# Minibinder mutations against an Emiliania huxleyi U-box protein

The target was a U-box domain-containing protein from Emiliania huxleyi.

Target sequence: MLEDEARRGADEASGSAPQGAPQPPEPAAESEVPPELLCPLSFDVMTDPVICASGQTYERSAIEKWFAMGKRTDPMSGSVLESTFLVPNVALRSMCRRYEQKDS

Starting binder: SSEEEEMRREVRRVIRLMVRRYRRNVRRLRGESAEVSDEEARRIVRRLVRRMLEKNGDIRFLLFLLDLAQ

Predicted starting complex, target first:
Amino acid sequence: MLEDEARRGADEASGSAPQGAPQPPEPAAESEVPPELLCPLSFDVMTDPVICASGQTYERSAIEKWFAMGKRTDPMSGSVLESTFLVPNVALRSMCRRYEQKDS
Amino acid sequence: SSEEEEMRREVRRVIRLMVRRYRRNVRRLRGESAEVSDEEARRIVRRLVRRMLEKNGDIRFLLFLLDLAQ
Repeated sequence: MLEDEARRGADEASGSAPQGAPQPPEPAAESEVPPELLCPLSFDVMTDPVICASGQTYERSAIEKWFAMGKRTDPMSGSVLESTFLVPNVALRSMCRRYEQKDS
Repeated sequence: SSEEEEMRREVRRVIRLMVRRYRRNVRRLRGESAEVSDEEARRIVRRLVRRMLEKNGDIRFLLFLLDLAQ
């Protein structure tokens, strides 16, 4: 567990100990956000996660199908993309490999 | 109005399919003993689907999601 990125005391909300120990983002209170390994379009565990120009990550086949329909926007935000170029999300792909089935 | 009824029916179908998929895959990620309530899954899926519909607002988007869900 490595939660520290620069937690500088400079922004202490003053006054109180924060709730409990620092932890990696426990999704309990934020269960309104899908796990980061799930594609937000299909809700399936990704096997080839790619980053689009908006910075959002999707499964490659899902976002490529979106572009093949003639769309040039980020499906989550509606923003027009500067490019449809896709960059592999290498760190996320490494994590997703743990959940791949052998016959996929 | 008939078109509005069809849109609502399709939205319900998308949500139903994605809720099942969400619950299955969260169990894969968190372990089979993890409890993923239907209510929690519906809340998350409905919020995301509705956000995307607000941004992309037409029947073609729903058909795209259905195609991905199958």

Every structure described here, and every gain, loss or lack of change in binding, was computed rather than measured.

## Step 1: Met18 to Tyr, Glu40 to Gln

In the starting binder, the first parent, Met18 (helix 1) touched target Ser42 and Phe43, and Glu40 (helix 2) touched target Ser31. Predicted binding was reduced, and the parent was kept. Tyr18 retained Phe43 but traded Ser42 for target Leu41, hydrogen bonding to its backbone, while binder Met52 lost Leu41. Gln40 only grazed Ser31. The new bond may not have repaid the lost packing.

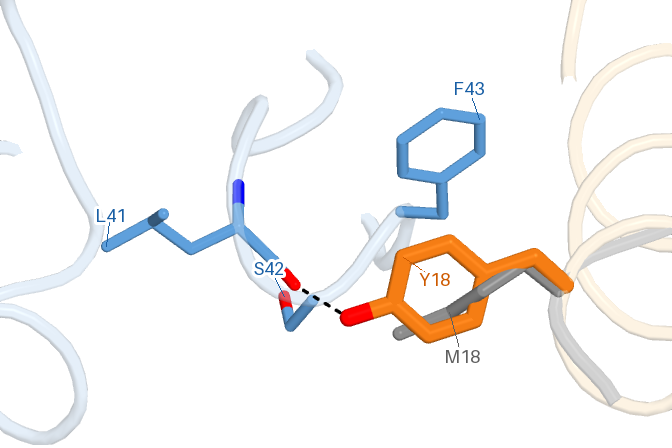
Met18 to Tyr near target Leu41, Ser42 and Phe43, with the old side chain gray, the new orange and target residues blue. Throughout, dashed lines are the polar contacts of just the one model drawn; only those that persist from model to model count as bonds in the text.

## Step 2: Leu29 to Met, Asn56 to Leu

Leu29 (helix 1) nestled among target Pro35, Leu37, Leu38, Val45 and Tyr99. Asn56 (helix 2) touched target Trp66 and hydrogen bonded to the Pro75 backbone. The variant scored far below the parent and was dropped. It could not be placed reliably, perhaps partly because leucine's side chain cannot form hydrogen bonds.

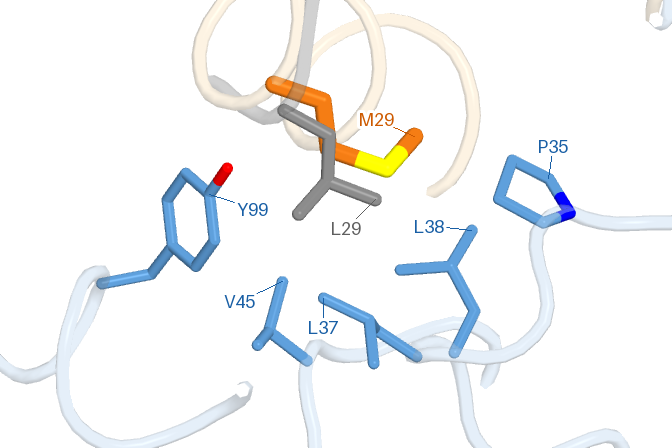
Leu29 to Met, overlaid on the parent's pose, near target Leu37, Leu38 and Tyr99.

## Step 3: Arg28 to Asn, Phe64 to Leu

Arg28 (helix 1) formed a salt bridge with target Asp44 and contacted Val45 and the Tyr99 backbone. Phe64 (helix 3) covered target Leu41, Lys65, Trp66 and Met69. Predicted binding was sharply reduced, and both mutations were discarded. No dependable complex emerged; the smaller side chains may have fallen short of their partners.

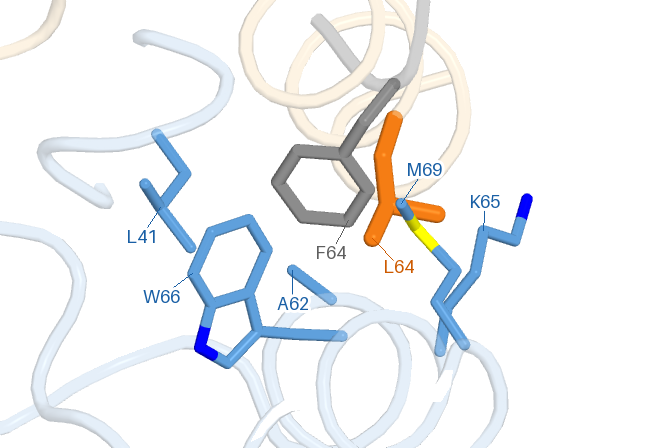
Phe64 to Leu, overlaid near target Leu41, Trp66 and Met69.

## Step 4: Arg21 to Glu, Lys55 to Pro

Arg21 (helix 1) hydrogen bonded to the target's Ser42 backbone and touched Phe43; Lys55 (helix 2) touched target Ser77. This pair scored far below the parent, which stayed. Its placement was uncertain, but glutamate could repel target Asp44, and proline could break the helix.

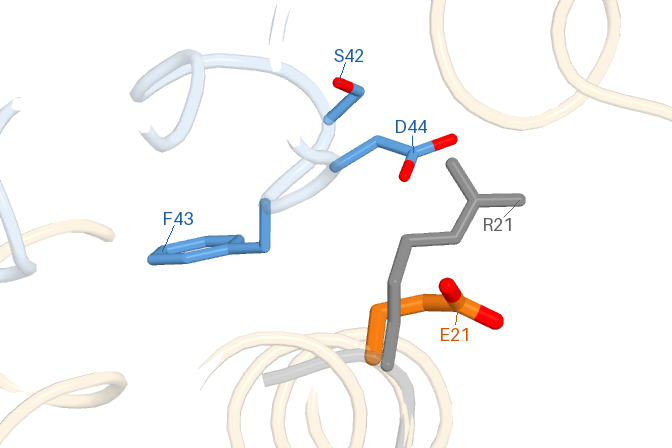
Arg21 to Glu, overlaid near target Ser42, Phe43 and Asp44.

## Step 5: Leu65 to Ala, Asp67 to Asn

On helix 3, Leu65 grazed target Leu41, and Asp67 formed a salt bridge with target Lys65. A large reduction in predicted binding ruled the pair out. With no trustworthy pose, the lost charge and a looser binder core were only possible causes.

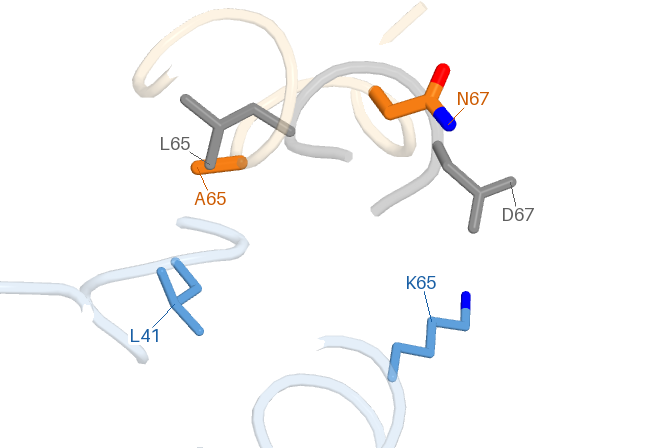
Leu65 to Ala and Asp67 to Asn, with target Leu41 and Lys65.

## Step 6: Met18 to Phe, Asn56 to Glu

Met18 lay against target Ser42 and Phe43, and Asn56 met target Trp66 and the Pro75 backbone. Predicted binding improved, and this variant became the parent.

Phe18 kept methionine's partners. Glu56 stayed on Trp66 and exchanged the backbone hydrogen bond for a salt bridge with target Lys71. That charge pair, the aromatic ring or both may have outweighed losses elsewhere, including binder Arg28's bridge to target Asp44.

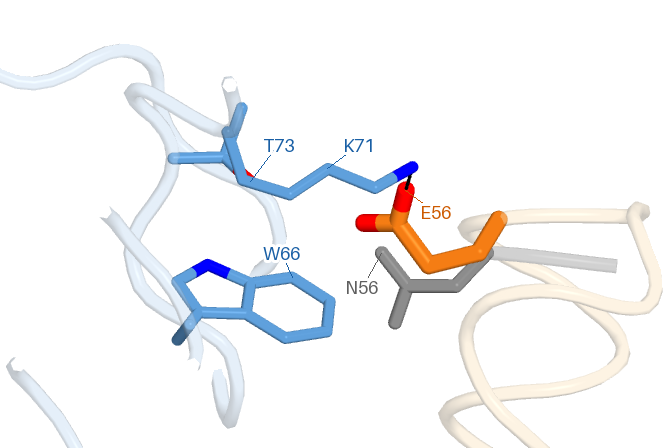
Asn56 to Glu, with target Trp66, Lys71 and Thr73.

## Step 7: Arg21 to Lys, Leu29 to Tyr, Ile44 to Met

Arg21 contacted target Ser42, Phe43 and Asp44; Leu29 met target Leu37, Leu38, Val45 and Tyr99; and Ile44 (helix 2) rested on target Phe43. The variant scored far below the parent and was set aside. Lys21 formed a salt bridge with Asp44, but Tyr29 left both leucines for target Val33, and Met44 hardly reached Phe43. Poorer hydrophobic fit probably dominated.

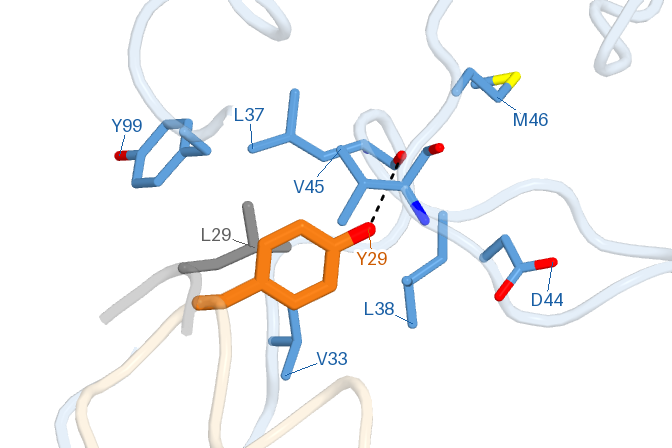
Leu29 to Tyr, with target Val33, Leu37, Leu38 and Tyr99.

## Step 8: Tyr22 to Phe, Arg43 to Glu, Asp58 to Tyr

Tyr22 (helix 1) touched target Leu38 and Phe43, Arg43 (helix 2) had no regular partner, and loop residue Asp58 paired with target Lys71. Predicted binding was greatly reduced, so the parent remained. The complex was poorly defined; removing the Asp58 salt bridge was one plausible cost.

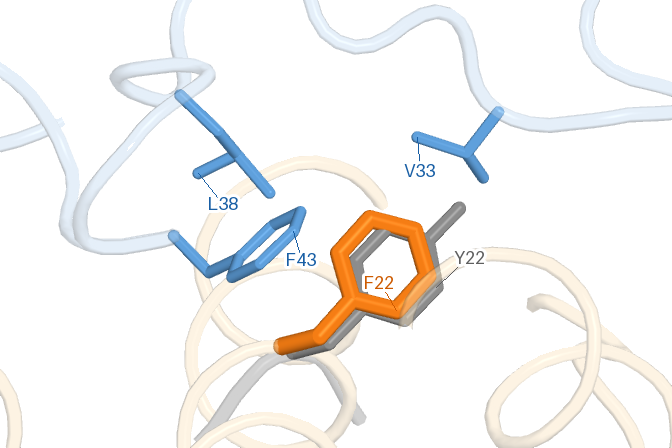
Tyr22 to Phe, overlaid near target Val33, Leu38 and Phe43.

## Step 9: Asp58 to Asn, Phe61 to Trp, Leu65 to Val

Asp58 paired with target Lys71. On helix 3, Phe61 brushed target Trp66 and Met69, and Leu65 brushed target Leu41. Scoring far below the parent, the variant was dropped. No reliable pose showed why, though the lost charge or disturbed helix packing could have contributed.

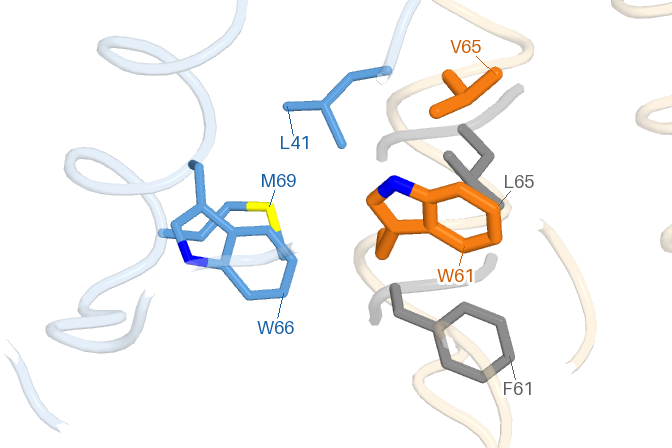
Phe61 to Trp and Leu65 to Val, overlaid near target Leu41, Trp66 and Met69.

## Step 10: Lys55 to Tyr, Arg60 to Glu, Phe64 to Met

Lys55 contacted target Ser77 and Gly78, Arg60 (helix 3) grazed target Met69, and Phe64 covered target Leu41, Ala62, Lys65, Trp66 and Met69. The variant scored above the parent and replaced it.

Tyr55 hydrogen bonded to target Thr73 and lay against Trp66, which binder Met52 and Glu56 no longer touched. Glu60 settled on Met69, Met64 kept all of phenylalanine's partners except Ala62, and binder Arg51 gained a hydrogen bond to the target's Pro75 backbone. Tyrosine's ring and hydroxyl may have helped, as may negative charge near target Lys71, but no mutation was tested alone.

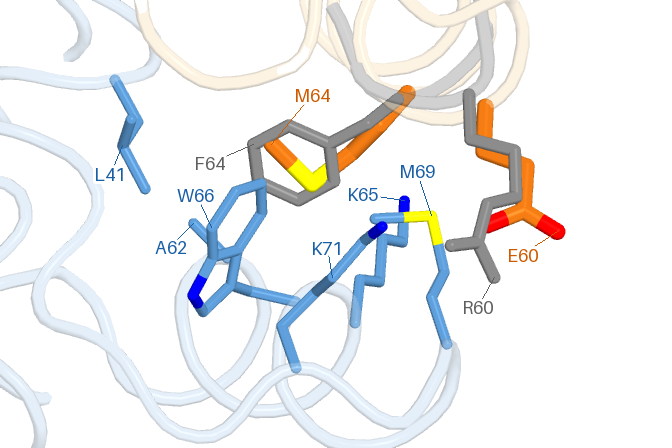
Phe64 to Met and Arg60 to Glu, with target Trp66, Met69 and Lys71.

## Step 11: Leu29 to Ile, Arg51 to Gln, Met52 to Gln

Leu29 occupied the hydrophobic patch around target Leu38. On helix 2, Arg51 hydrogen bonded to the backbone of target Pro75 and Met76, while Met52 lacked a consistent target partner. Predicted binding was heavily reduced, and the parent stood.

The binder shifted, with Ile29 exchanging target Pro35 for Val33. Gln51 lost arginine's hydrogen bonds, and Gln52 bonded to the Pro75 backbone instead. Binder Ile44 and Leu48 came off target Phe43 and Leu41, respectively, suggesting that the shift cost central packing.

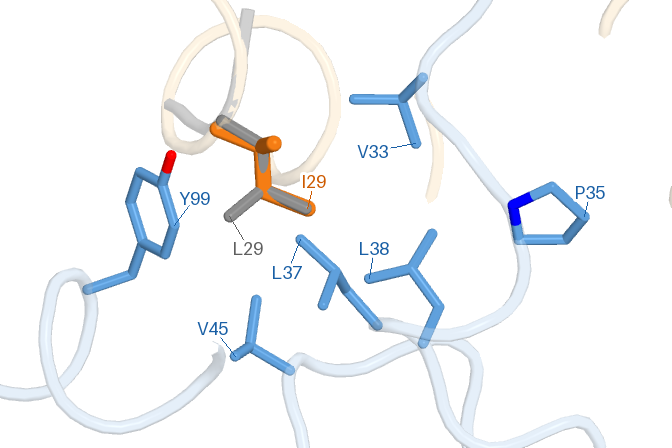
Leu29 to Ile, with target Val33, Pro35, Leu38 and Tyr99.

## Step 12: Glu32 to Pro, Leu48 to Thr

Binder Glu32, in a loop, made no lasting target contact; Leu48 (helix 2) touched target Leu41, Phe43 and Met76. Predicted binding was essentially unchanged, and the parent was retained. Pro32 also stayed off the interface. Thr48 lost Leu41, but binder Met52 now reached target Leu41, Pro75 and Met76, possibly compensating.

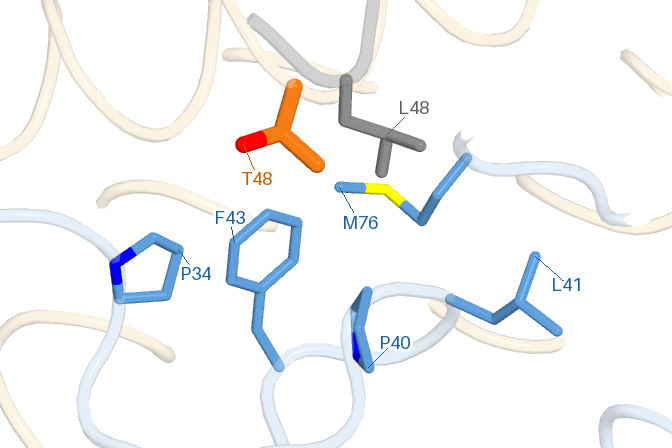
Leu48 to Thr, with target Leu41, Phe43 and Met76.

## Step 13: Phe18 to His, Arg28 to Gln, Glu60 to Leu

Phe18 touched target Ser42 and Phe43, Arg28 now paired with target Asp103, and Glu60 touched target Met69. The combination scored far below the parent and was not kept. Its pose was unresolved, but a more polar ring or the removed charges might have been responsible.

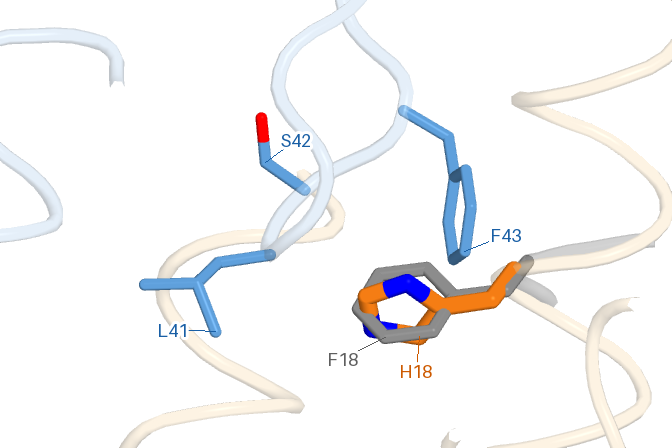
Phe18 to His, overlaid near target Leu41, Ser42 and Phe43.

## Step 14: Phe18 to Tyr, Arg21 to Trp, Arg43 to Glu

Phe18 and Arg21 shared target Ser42 and Phe43, with Arg21 also bridging to Asp44; Arg43 skimmed target Glu32. Predicted binding was much reduced, leaving the parent in place. No convincing complex formed. Tryptophan could not keep the salt bridge, and Glu43 may have repelled target Glu32.

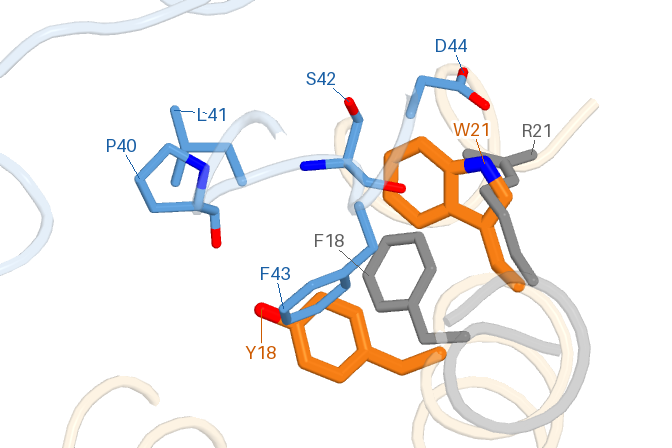
Arg21 to Trp and Phe18 to Tyr, overlaid near target Ser42, Phe43 and Asp44.

## Step 15: Leu29 to Ile, Leu48 to Thr

Leu29 touched target Pro35, Leu37, Leu38, Val45 and Tyr99, and Leu48 touched target Leu41, Phe43 and Met76. The variant scored about level with the parent and was not adopted. Ile29 lost Pro35 and Val45, and binder Met52 again picked up Leu41 as Thr48 left it. The remaining hydrophobic packing apparently sufficed.

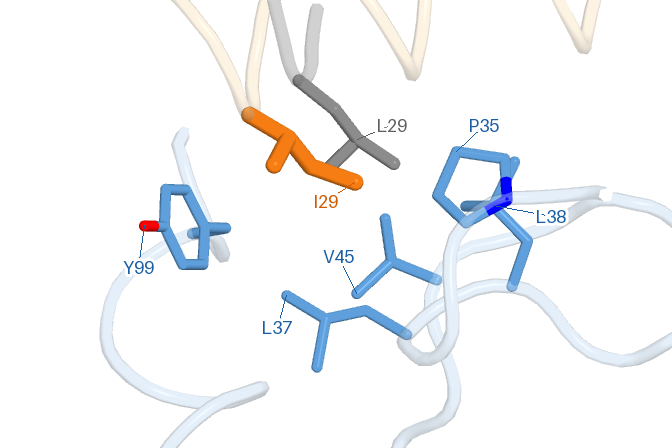
Leu29 to Ile, with target Pro35, Leu37, Leu38 and Val45.

## Step 16: Leu29 to Ile, Met52 to Gln

Leu29 sat in the same hydrophobic patch, and Met52 had no persistent target contact. Predicted binding was strongly reduced, and the variant was discarded.

Ile29 kept the patch except for target Pro35. Gln52 hydrogen bonded to the target's Pro40 backbone and touched Met76, while the binder shifted and its Leu48 left target Leu41. Since Ile29 was tolerated in step 15, Gln52 was the likelier cause, perhaps by drawing the binder out of position to satisfy its amide.

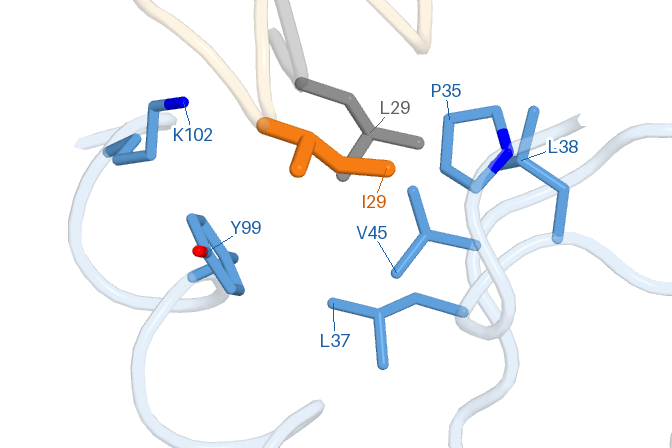
Leu29 to Ile, with target Leu37, Leu38, Val45 and Tyr99.

## Step 17: Arg51 to Glu, Phe61 to Leu, Asp67 to Pro

Arg51 bonded to the backbone of target Pro75 and Met76, Phe61 touched target Trp66, and Asp67 paired with target Lys65. This set scored far below the parent and went no further. Its placement was unclear, but glutamate cannot donate arginine's hydrogen bonds, and proline removed a charge and may have distorted helix 3.

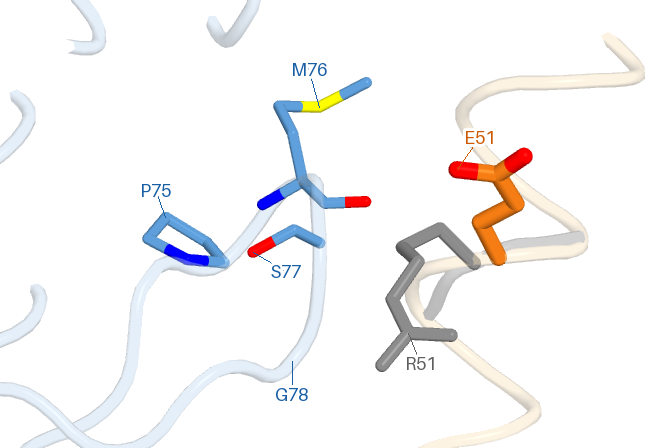
Arg51 to Glu, overlaid near target Pro75, Met76 and Ser77.

## Step 18: Phe18 to Ile, Leu48 to Met, Tyr55 to Pro

Phe18 touched target Ser42 and Phe43, Leu48 met target Leu41, Phe43 and Met76, and Tyr55 engaged target Trp66 and Thr73. Predicted binding was reduced by a wide margin, so the parent was kept. The pose was unreliable; as in step 4, proline may have disrupted helix 2.

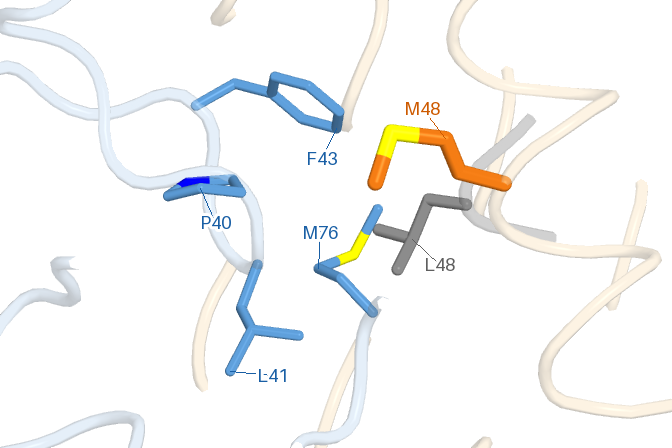
Leu48 to Met, overlaid near target Leu41, Phe43 and Met76.

## The final design

The best design came from step 10 and scored far above the start in predicted binding. It carried Met18 to Phe, Lys55 to Tyr, Asn56 to Glu, Arg60 to Glu and Phe64 to Met, and its interface was modelled with confidence.

Final binder: SSEEEEMRREVRRVIRLFVRRYRRNVRRLRGESAEVSDEEARRIVRRLVRRMLEYEGDIEFLLMLLDLAQ

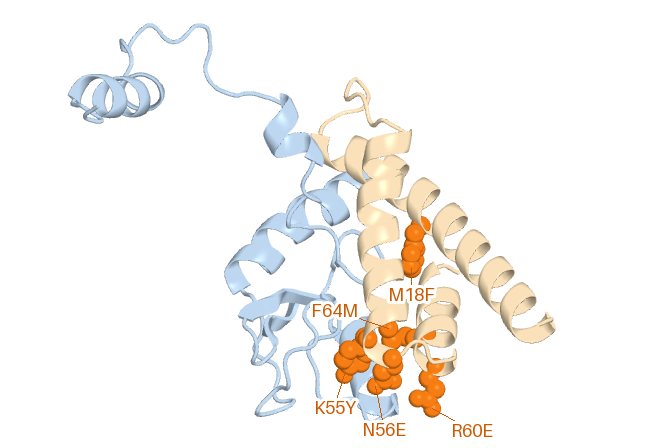
The final complex, with the target pale blue, the binder pale orange and side chains that differ from the start as orange spheres.

## What the predictions favored

The predictions favored hydrophobic cover for target Phe43, supplied by binder Phe18, Tyr22, Ile44, Val45 and Leu48, with threonine tolerated at 48. Binder position 29 suited leucine or isoleucine against target Leu37, Leu38 and Tyr99. Around target Trp66, aromatic or nonpolar side chains fitted: binder Tyr55, Phe61 and Met64.

The favored charges complemented the target. Binder Arg21 and Arg28 faced target Asp44 and Asp103, and binder Arg51 donated hydrogen bonds to the target backbone. Acidic residues at binder positions 56, 58, 60 and 67 suited the surface bearing target Lys65 and Lys71.

Variants fared poorly when they put proline in a helix, glutamine at 52 or tyrosine at 18 or 29, or removed those complementary charges. Because mutations always came in groups, these preferences remained inferences about individual positions.